The target was a HigA family addiction module antidote protein from an unclassified Methylobacterium.

Target sequence: MPIMSYRLQNPGHPGGYVLRNVIEPRDLTVMDAASLLDVPRQALFDFLNEKVPLTAELAFRIETVFGIEMETLMDMQTQFDIAEARKQFQPLRTELAAKARAPMPGSAQQPADIPMRTVVRRSSALA

Starting nanobody (VHH), numbered sequentially: QVQLQESGGGLVQPGGSLRLSCAASGTDFSSLYLGWYRQAPGKERELVASITLSGSTYYAESVEGRFTISRDNVKNTLYLQMNSLKPEDTAMYYCRDLDTGSWGQGTQVTVSS

Backbone model:
């Protein structure tokens, strides 16, 4: 896909998705669902209330017990994390761009600040 | 153990409004995940609305746009504002702790012309 935007503006946390689409339709309490998933009630409660991120293990348990694909849930978490990180680190973008354009200390010197200290060495590539 | 007590039910004409209250005690109210259920005669209890700790709300399609769930952590009270009431909203309304499953006693709402 060229620059087709699949960037969601405000992607939902997978906890809310699971709560509304998996737990509530089955008329389960959080305690019941935690028992079925064999996880601590508080851990599931925190996830469903969007206080903590989805773990791969929890995604696997939800897929196994409830049939919602693990990939779907993990993709939601990834999109949520990307959106949150972009909000949180927006000021850093400008700062890093400015540093990438700035002359190195000692301008025109051999780049002592391009580290050659490697465990096994690779050409550094500016990312 | 959480204790839940509903109030605010009554008889109302179609198109009218009611506000239900659910007083919670016995635990830290701000930590509760709460919802409203209803049960019409001869029918199963159904989830009407819920509200998470972060304040996110969910509504059954049949009440979307007409009902509003809210919570007051100072008064330890959950509310259900019901507007544009219809005869099919007639039911016993229950407050429920969606974490552990504890139920309130219920309050009757009757919408009749």
């Amino acid at each position: 896909m060229p620059i087709m935007s699949y960037r969601l503006q405000n992607p939902g946390h997978p906890g809310g998705y699971v709560l509304r689409n998996v737990i509530e339709p089955r008329d389960l309490t959080v305690m019941d669902a935690a028992s079925l998933l064999d996880v601590p009630r508080q851990a599931l409660f925190d996830f469903l209330n969007e206080k903590v991120p989805l773990t791969a293990e929890l995604a696997f348990r939800i897929e196994t017990v409830f049939g919602i694909e693990m990939e779907t849930l993990m993709d939601m978490q990834t999109q949520f994390d990307i959106a949150e990180a972009r909000k949180q680190f927006q000021p850093l973008r400008t700062e890093l761009a400015a540093k990438a354009r700035a002359p190195m200390p000692g301008s025109a010197q051999q780049p002592a600040d391009i580290p050659m200290r490697t465990v096994v060495r690779r050409s550094s590539a500016l990312a | 153990q959480v204790q839940l007590q509903e109030s605010g039910g009554g008889l109302v004409q179609p198109g009218g409004s009611l506000r239900l209250s659910c007083a919670a005690s016995g635990t830290d109210f701000s930590s509760l995940y709460l919802g409203w259920y209803r049960q019409a005669p001869g029918k199963e209890r159904e989830l009407v609305a819920s509200i998470t700790l972060s304040g996110s709300t969910y509504y059954a399609e049949s009440v979307e746009g007409r009902f509003t769930i809210s919570r007051d952590n100072v008064k330890n009270t959950l509310y259900l504002q019901m507007n544009s009431l219809k005869p099919e909203d007639t039911a016993m309304y229950y407050c429920r702790d969606l974490d552990t499953g504890s139920w309130g006693q219920g309050t009757q709402v009757t919408v009749s012309s």

All structures and binding outcomes below came from computational prediction, not measurement.

## Mutant 1: F29L and Y58E

When F29L and Y58E were introduced, the predicted verdict was severe impairment of binding. Binder F29 had made no lasting target contact, whereas Y58 in CDR2 had rested against target R20. The mutant could not be placed reliably, and neither substitution could be blamed alone. The starting design remained the template, the best design so far.

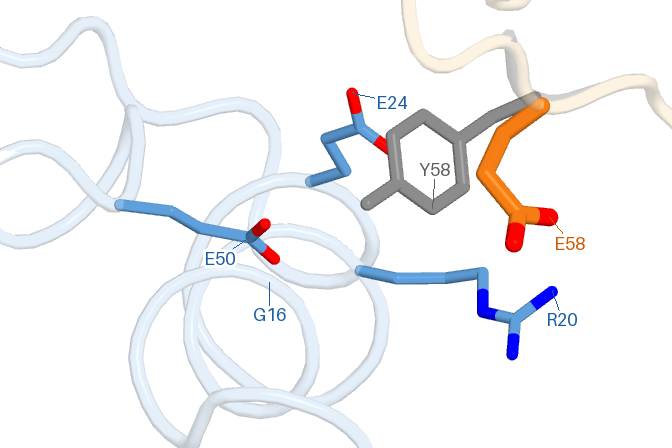
Y58E overlaid on the template's pose near target R20 and E24, with the old side chain gray, the new one orange and target residues blue. These views use one predicted model apiece and draw its polar contacts as dashes; the discussion ignores those that don't recur across predictions.

## Mutant 2: Y33L

Introducing Y33L gave a steep decline in predicted binding. In CDR1, Y33 had contacted target L19, V30 and F45 and hydrogen-bonded to E24. Leucine lacks both ring and hydroxyl, which may explain why no dependable binding mode emerged in this background.

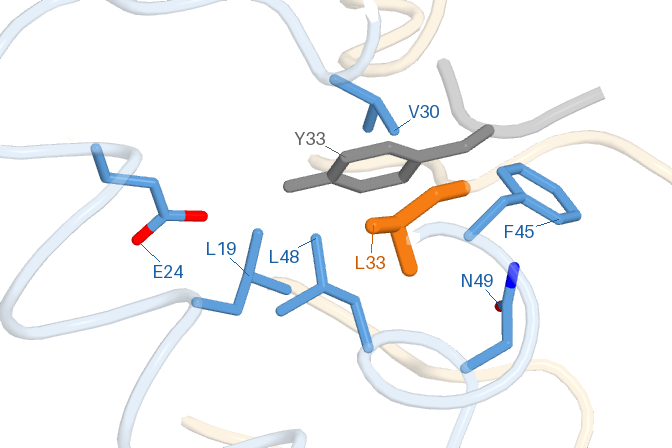
Y33L with target L19, E24, V30 and F45.

## Mutant 3: Y58D

What Y58D produced was much weaker modelled binding, with an uncertain placement on the target. Although aspartate could in principle pair with target R20, the result suggested that an aromatic surface suited this arginine better than a short acid.

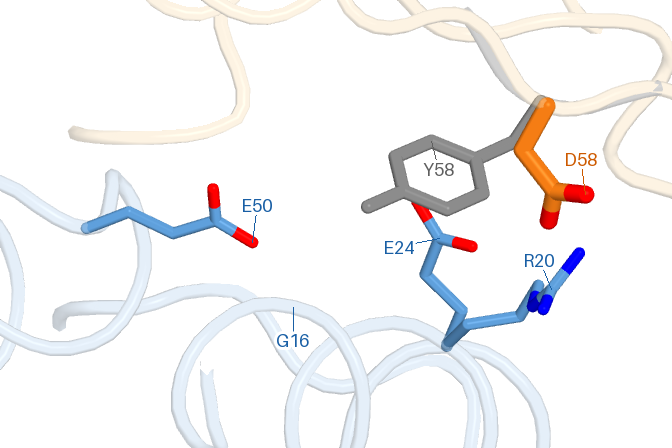
Y58D overlaid on the template's pose near target G16, R20 and E24.

## Mutant 4: Y33R and Y58D

Per the model, Y33R with Y58D probably lowered affinity sharply. The tyrosines facing target L19, V30, F45 and R20 were both replaced by charged residues, and no credible complex resulted. Because Y58D was already damaging alone, the contribution of Y33R was unresolved.

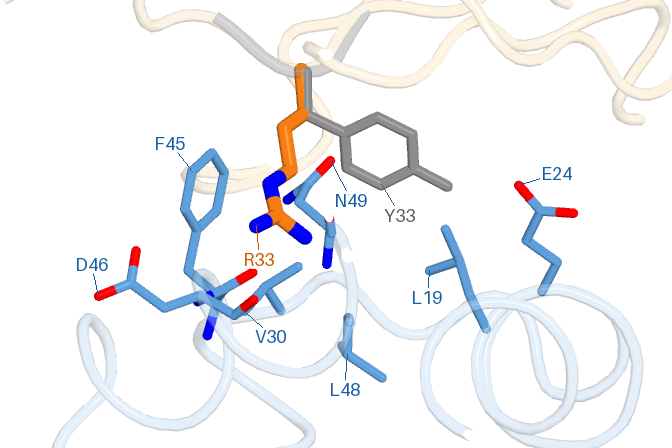
Y33R overlaid on the template's pose near target L19, E24, V30 and F45.

## Mutant 5: Y33L and Y58F

For Y33L with Y58F, predicted binding improved relative to the template. Binder L33 retained target L19 and F45 but gave up V30 and the hydrogen bond to E24, while F58 lay against target G16 as well as R20. Binder S54 and S56 gained hydrogen bonds to target E50, and binder Y37 lost its bond to target D27.

Only Y58F separated this design from mutant 2, so removing that hydroxyl apparently made L33 workable, perhaps by letting CDR2 settle differently. Y58F was not tried alone. The double mutant became the template.

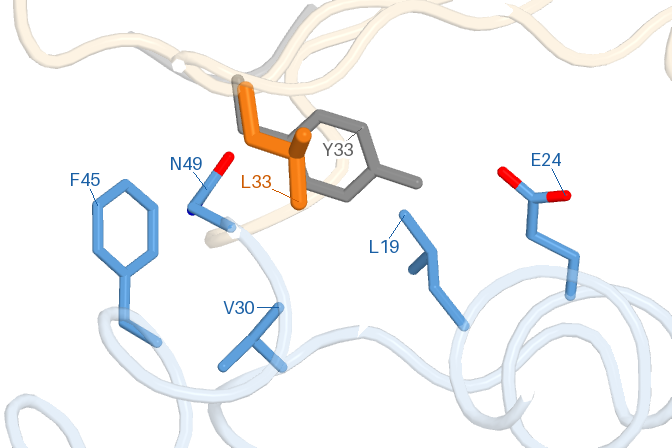
Y33L with target L19, V30, F45 and N49.

## Mutant 6: F29V

With F29V, computed affinity was raised above that of the template. Neither side chain at this CDR1 position touched the target consistently, so the contacts did not explain the gain. The substitution was carried forward.

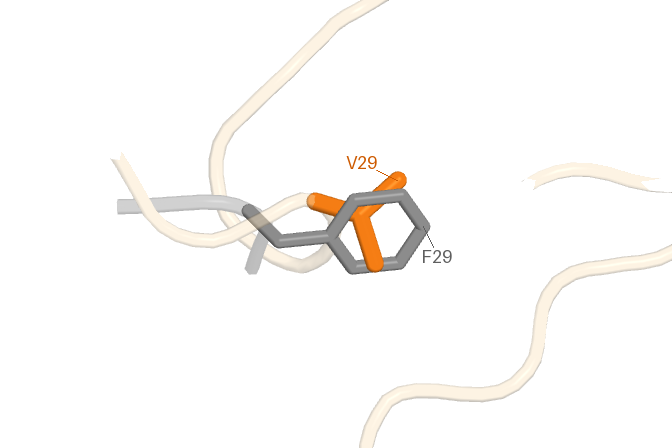
F29V, with no target residue near enough to be drawn.

## Mutant 7: S56H and L98F

When S56H and L98F were introduced, binding was predicted to be greatly impaired. Binder S56 had hydrogen-bonded to target E50, and the backbone of L98 in CDR3 to that of target V30. The larger side chains may have disturbed either site, but the mutant's position was too uncertain to tell. Neither was kept.

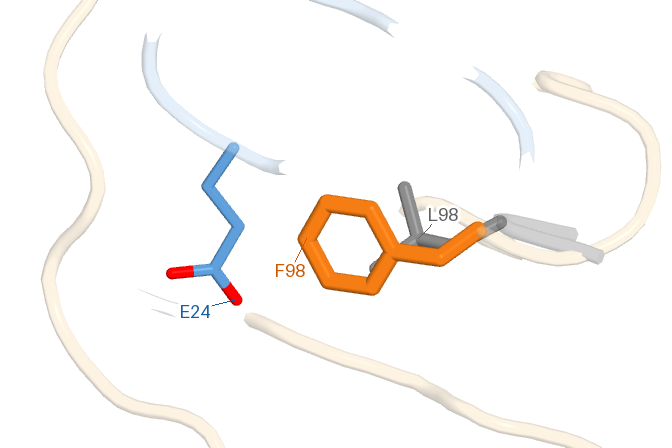
L98F with target E24.

## Mutant 8: T52F and S54L

Introducing T52F and S54L brought a large decline in modelled binding. Binder residue 52, previously against target N49, now also reached G16, L19 and E50, while residue 54 exchanged its hydrogen bond to target E50 for contact with K51.

Elsewhere, binder L47 shifted from target E24 to R20, and binder Y37 and L98 met target E24 and L19, respectively. Binder S50 lost its bond to target E24, and L53 left target F45. The added bulk seemed to displace the interface, and the pair was discarded.

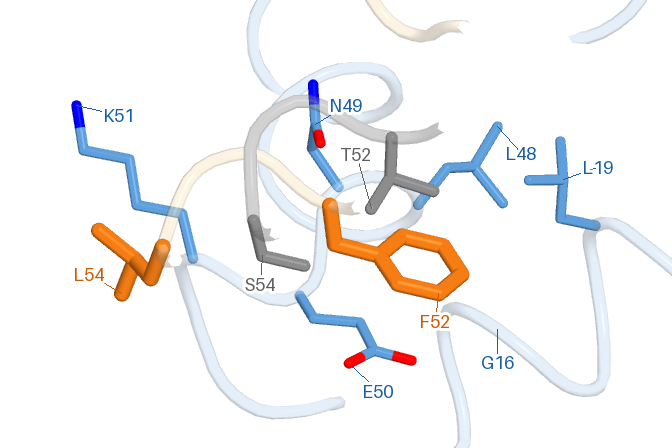
T52F and S54L with target G16, L19, N49, E50 and K51.

## Mutant 9: T52K

What T52K produced was far weaker predicted binding. Binder T52 had sat against target N49, and the lysine mutant had no well-defined placement. Despite the nearby target E50, a long charged chain probably fitted poorly at this partly nonpolar site.

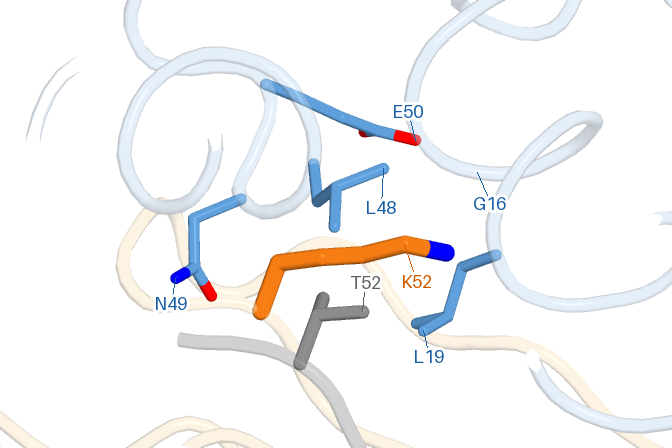
T52K with target L19, L48, N49 and E50.

## Mutant 10: L33R

Per the model, L33R probably lowered affinity greatly, and no reliable complex was obtained. Binder L33 had covered target L19 and F45, where burying a charge would be expected to be costly.

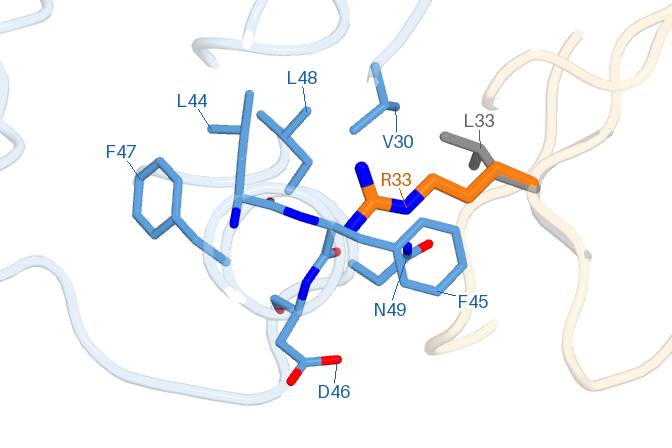
L33R overlaid on the template's pose near target V30, F45, D46 and N49.

## Mutant 11: T100S

For T100S, predicted binding deteriorated relative to the template, which was retained. Binder T100 had leaned on target M31, whereas serine only grazed T29 and M31. Threonine's methyl group likely supplied useful nonpolar contact with the methionine.

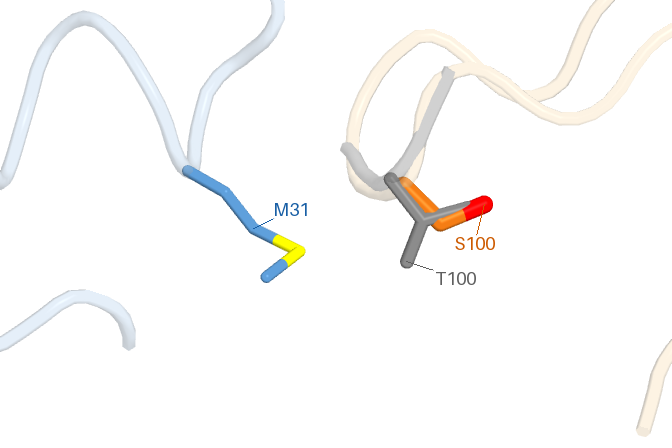
T100S with target M31.

## Mutant 12: T52L

With T52L, the expected affinity for the target was raised. The binder side chain moved its contact from target N49 to E50, and binder S50 lost its hydrogen bond to target E24. Leucine may have filled the space better than threonine without lysine's charge or phenylalanine's bulk. This mutant became the template.

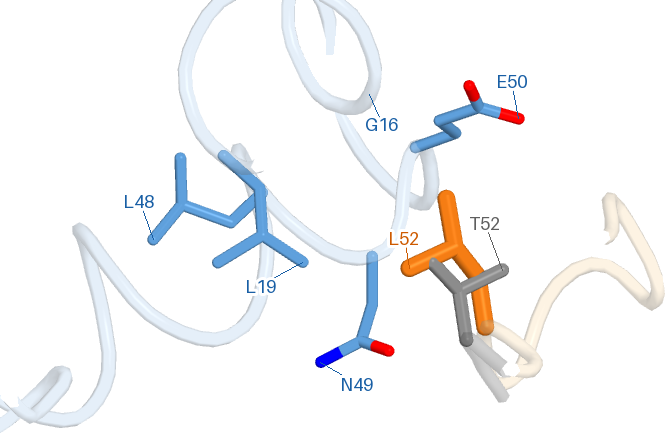
T52L with target G16, L19, N49 and E50.

## Mutant 13: D99W

When D99W was introduced, the computed verdict was a major impairment of binding. Tryptophan still touched target V30, R41 and F45, but the salt bridge to R41 and the backbone hydrogen bonds to V30 and M31 disappeared. Binder T100 also left target M31, while L52 gained target N49. Nonpolar bulk evidently could not replace the polar anchoring of CDR3.

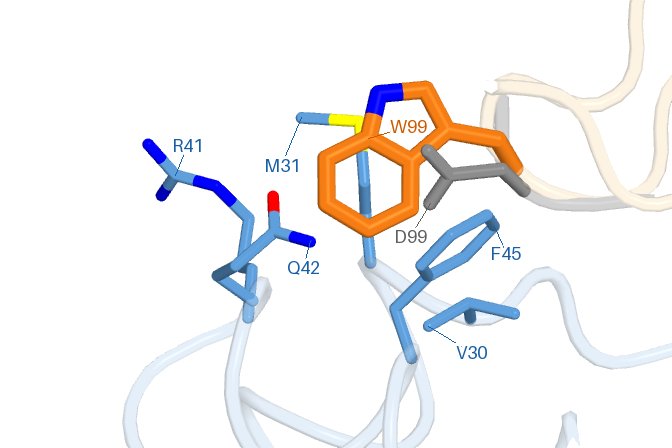
D99W with target V30, M31, R41 and F45.

## Mutant 14: L33P

Introducing L33P gave a sharp decline in predicted binding. Proline kept target F45 but traded L19 for N49. Binder Y37, L47 and L98 gained contacts with target E24, R20 and L19, respectively. However, the backbone bonds from binder L98 to target V30 and from D99 to target M31 were lost, as was the contact of T100 with M31. Proline may have distorted CDR1 enough to unseat CDR3.

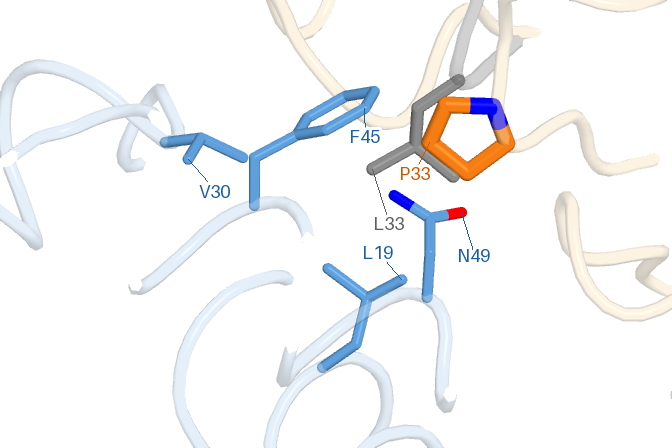
L33P with target L19, V30, F45 and N49.

## Mutant 15: S56Y

What S56Y produced was weaker computed binding. Tyrosine lay against target E50 without the hydrogen bond that serine had made, suggesting that a short hydroxyl-bearing side chain was better placed for this glutamate.

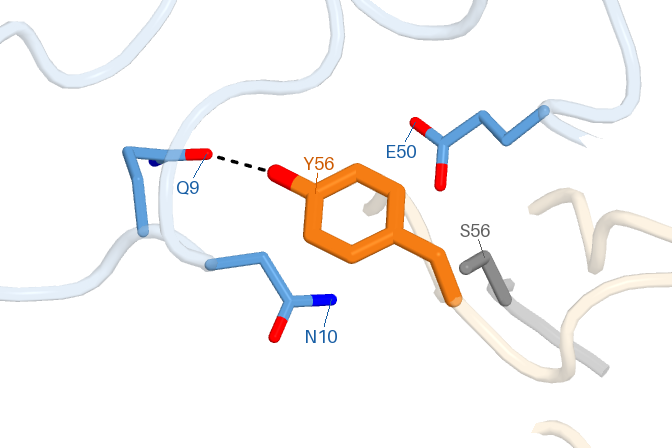
S56Y with target Q9, N10 and E50.

## Mutant 16: L33I

Per the model, L33I probably reduced affinity by a wide margin. Like proline, isoleucine contacted target F45 and N49, leaving target L19 to binder L98. Since isoleucine and leucine are isomers, the position of the branch appeared to matter beyond hydrophobicity alone.

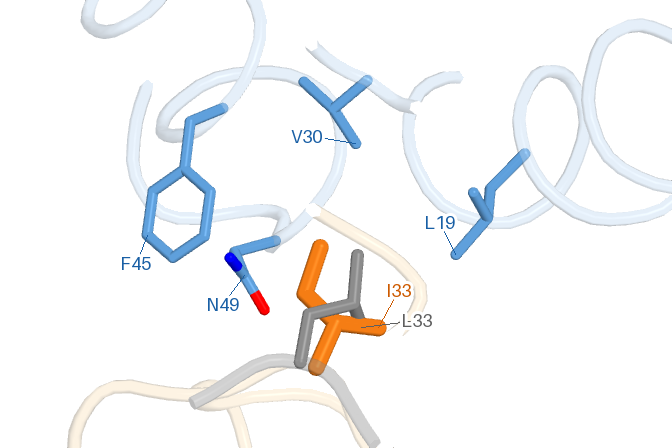
L33I with target L19, V30, F45 and N49.

## Mutant 17: L33Y

For the reversion L33Y, predicted binding deteriorated markedly relative to the template. Tyrosine kept target L19 and F45 and regained V30 and the hydrogen bond to E24. Binder S50 also bonded to E24 again, while binder D99 lost its packing against target V30. These contacts did not readily explain so large a drop. Taken with mutant 2, the result implied that the preferred residue at position 33 depended on the other substitutions present.

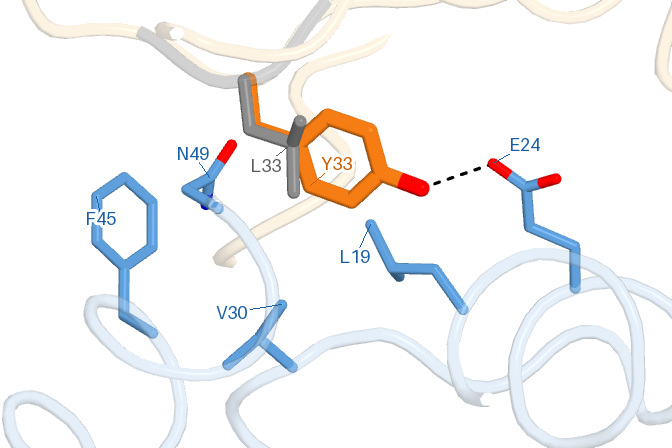
L33Y with target L19, E24, V30 and F45.

## Final design and target preferences

Mutant 12, carrying F29V, Y33L, T52L and Y58F, was the best design. Its interface was modelled with confidence, and its predicted binding was far better than that of the starting nanobody.

Final sequence: QVQLQESGGGLVQPGGSLRLSCAASGTDVSSLLLGWYRQAPGKERELVASILLSGSTFYAESVEGRFTISRDNVKNTLYLQMNSLKPEDTAMYYCRDLDTGSWGQGTQVTVSS

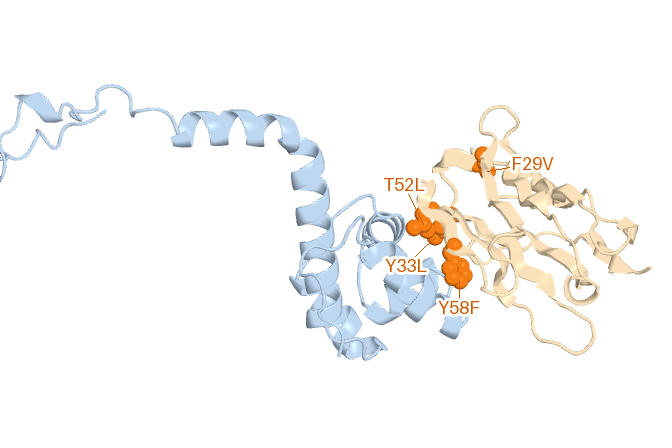
The final complex, with the target pale blue, the binder pale orange and side chains differing from the start as orange spheres.

In CDR3, the predictions favored binder R96 and D99 in salt bridges with target D27 and R41, backbone pairing of L98 and D99 with the target's V30–M31 segment, and threonine at 100 against M31. In CDR1, they favored leucine at 33 against target L19 and F45, provided that F58 accompanied it, and valine at 29 outside the interface.

In CDR2, they favored phenylalanine at 58 against target R20, leucine at 52 against target E50, and small hydrogen-bond donors at 54 and 56 for the same glutamate. Binder L53 against target F45 and N49, and framework L47 against target E24, completed the interface but were never varied.

The predictions disfavored the charged residues tried at binder positions 33, 52 and 58, as well as proline, isoleucine or tyrosine at 33 in the final background. They also disfavored trimming T100 and trading the polar bonds of S56 or D99 for aromatic bulk.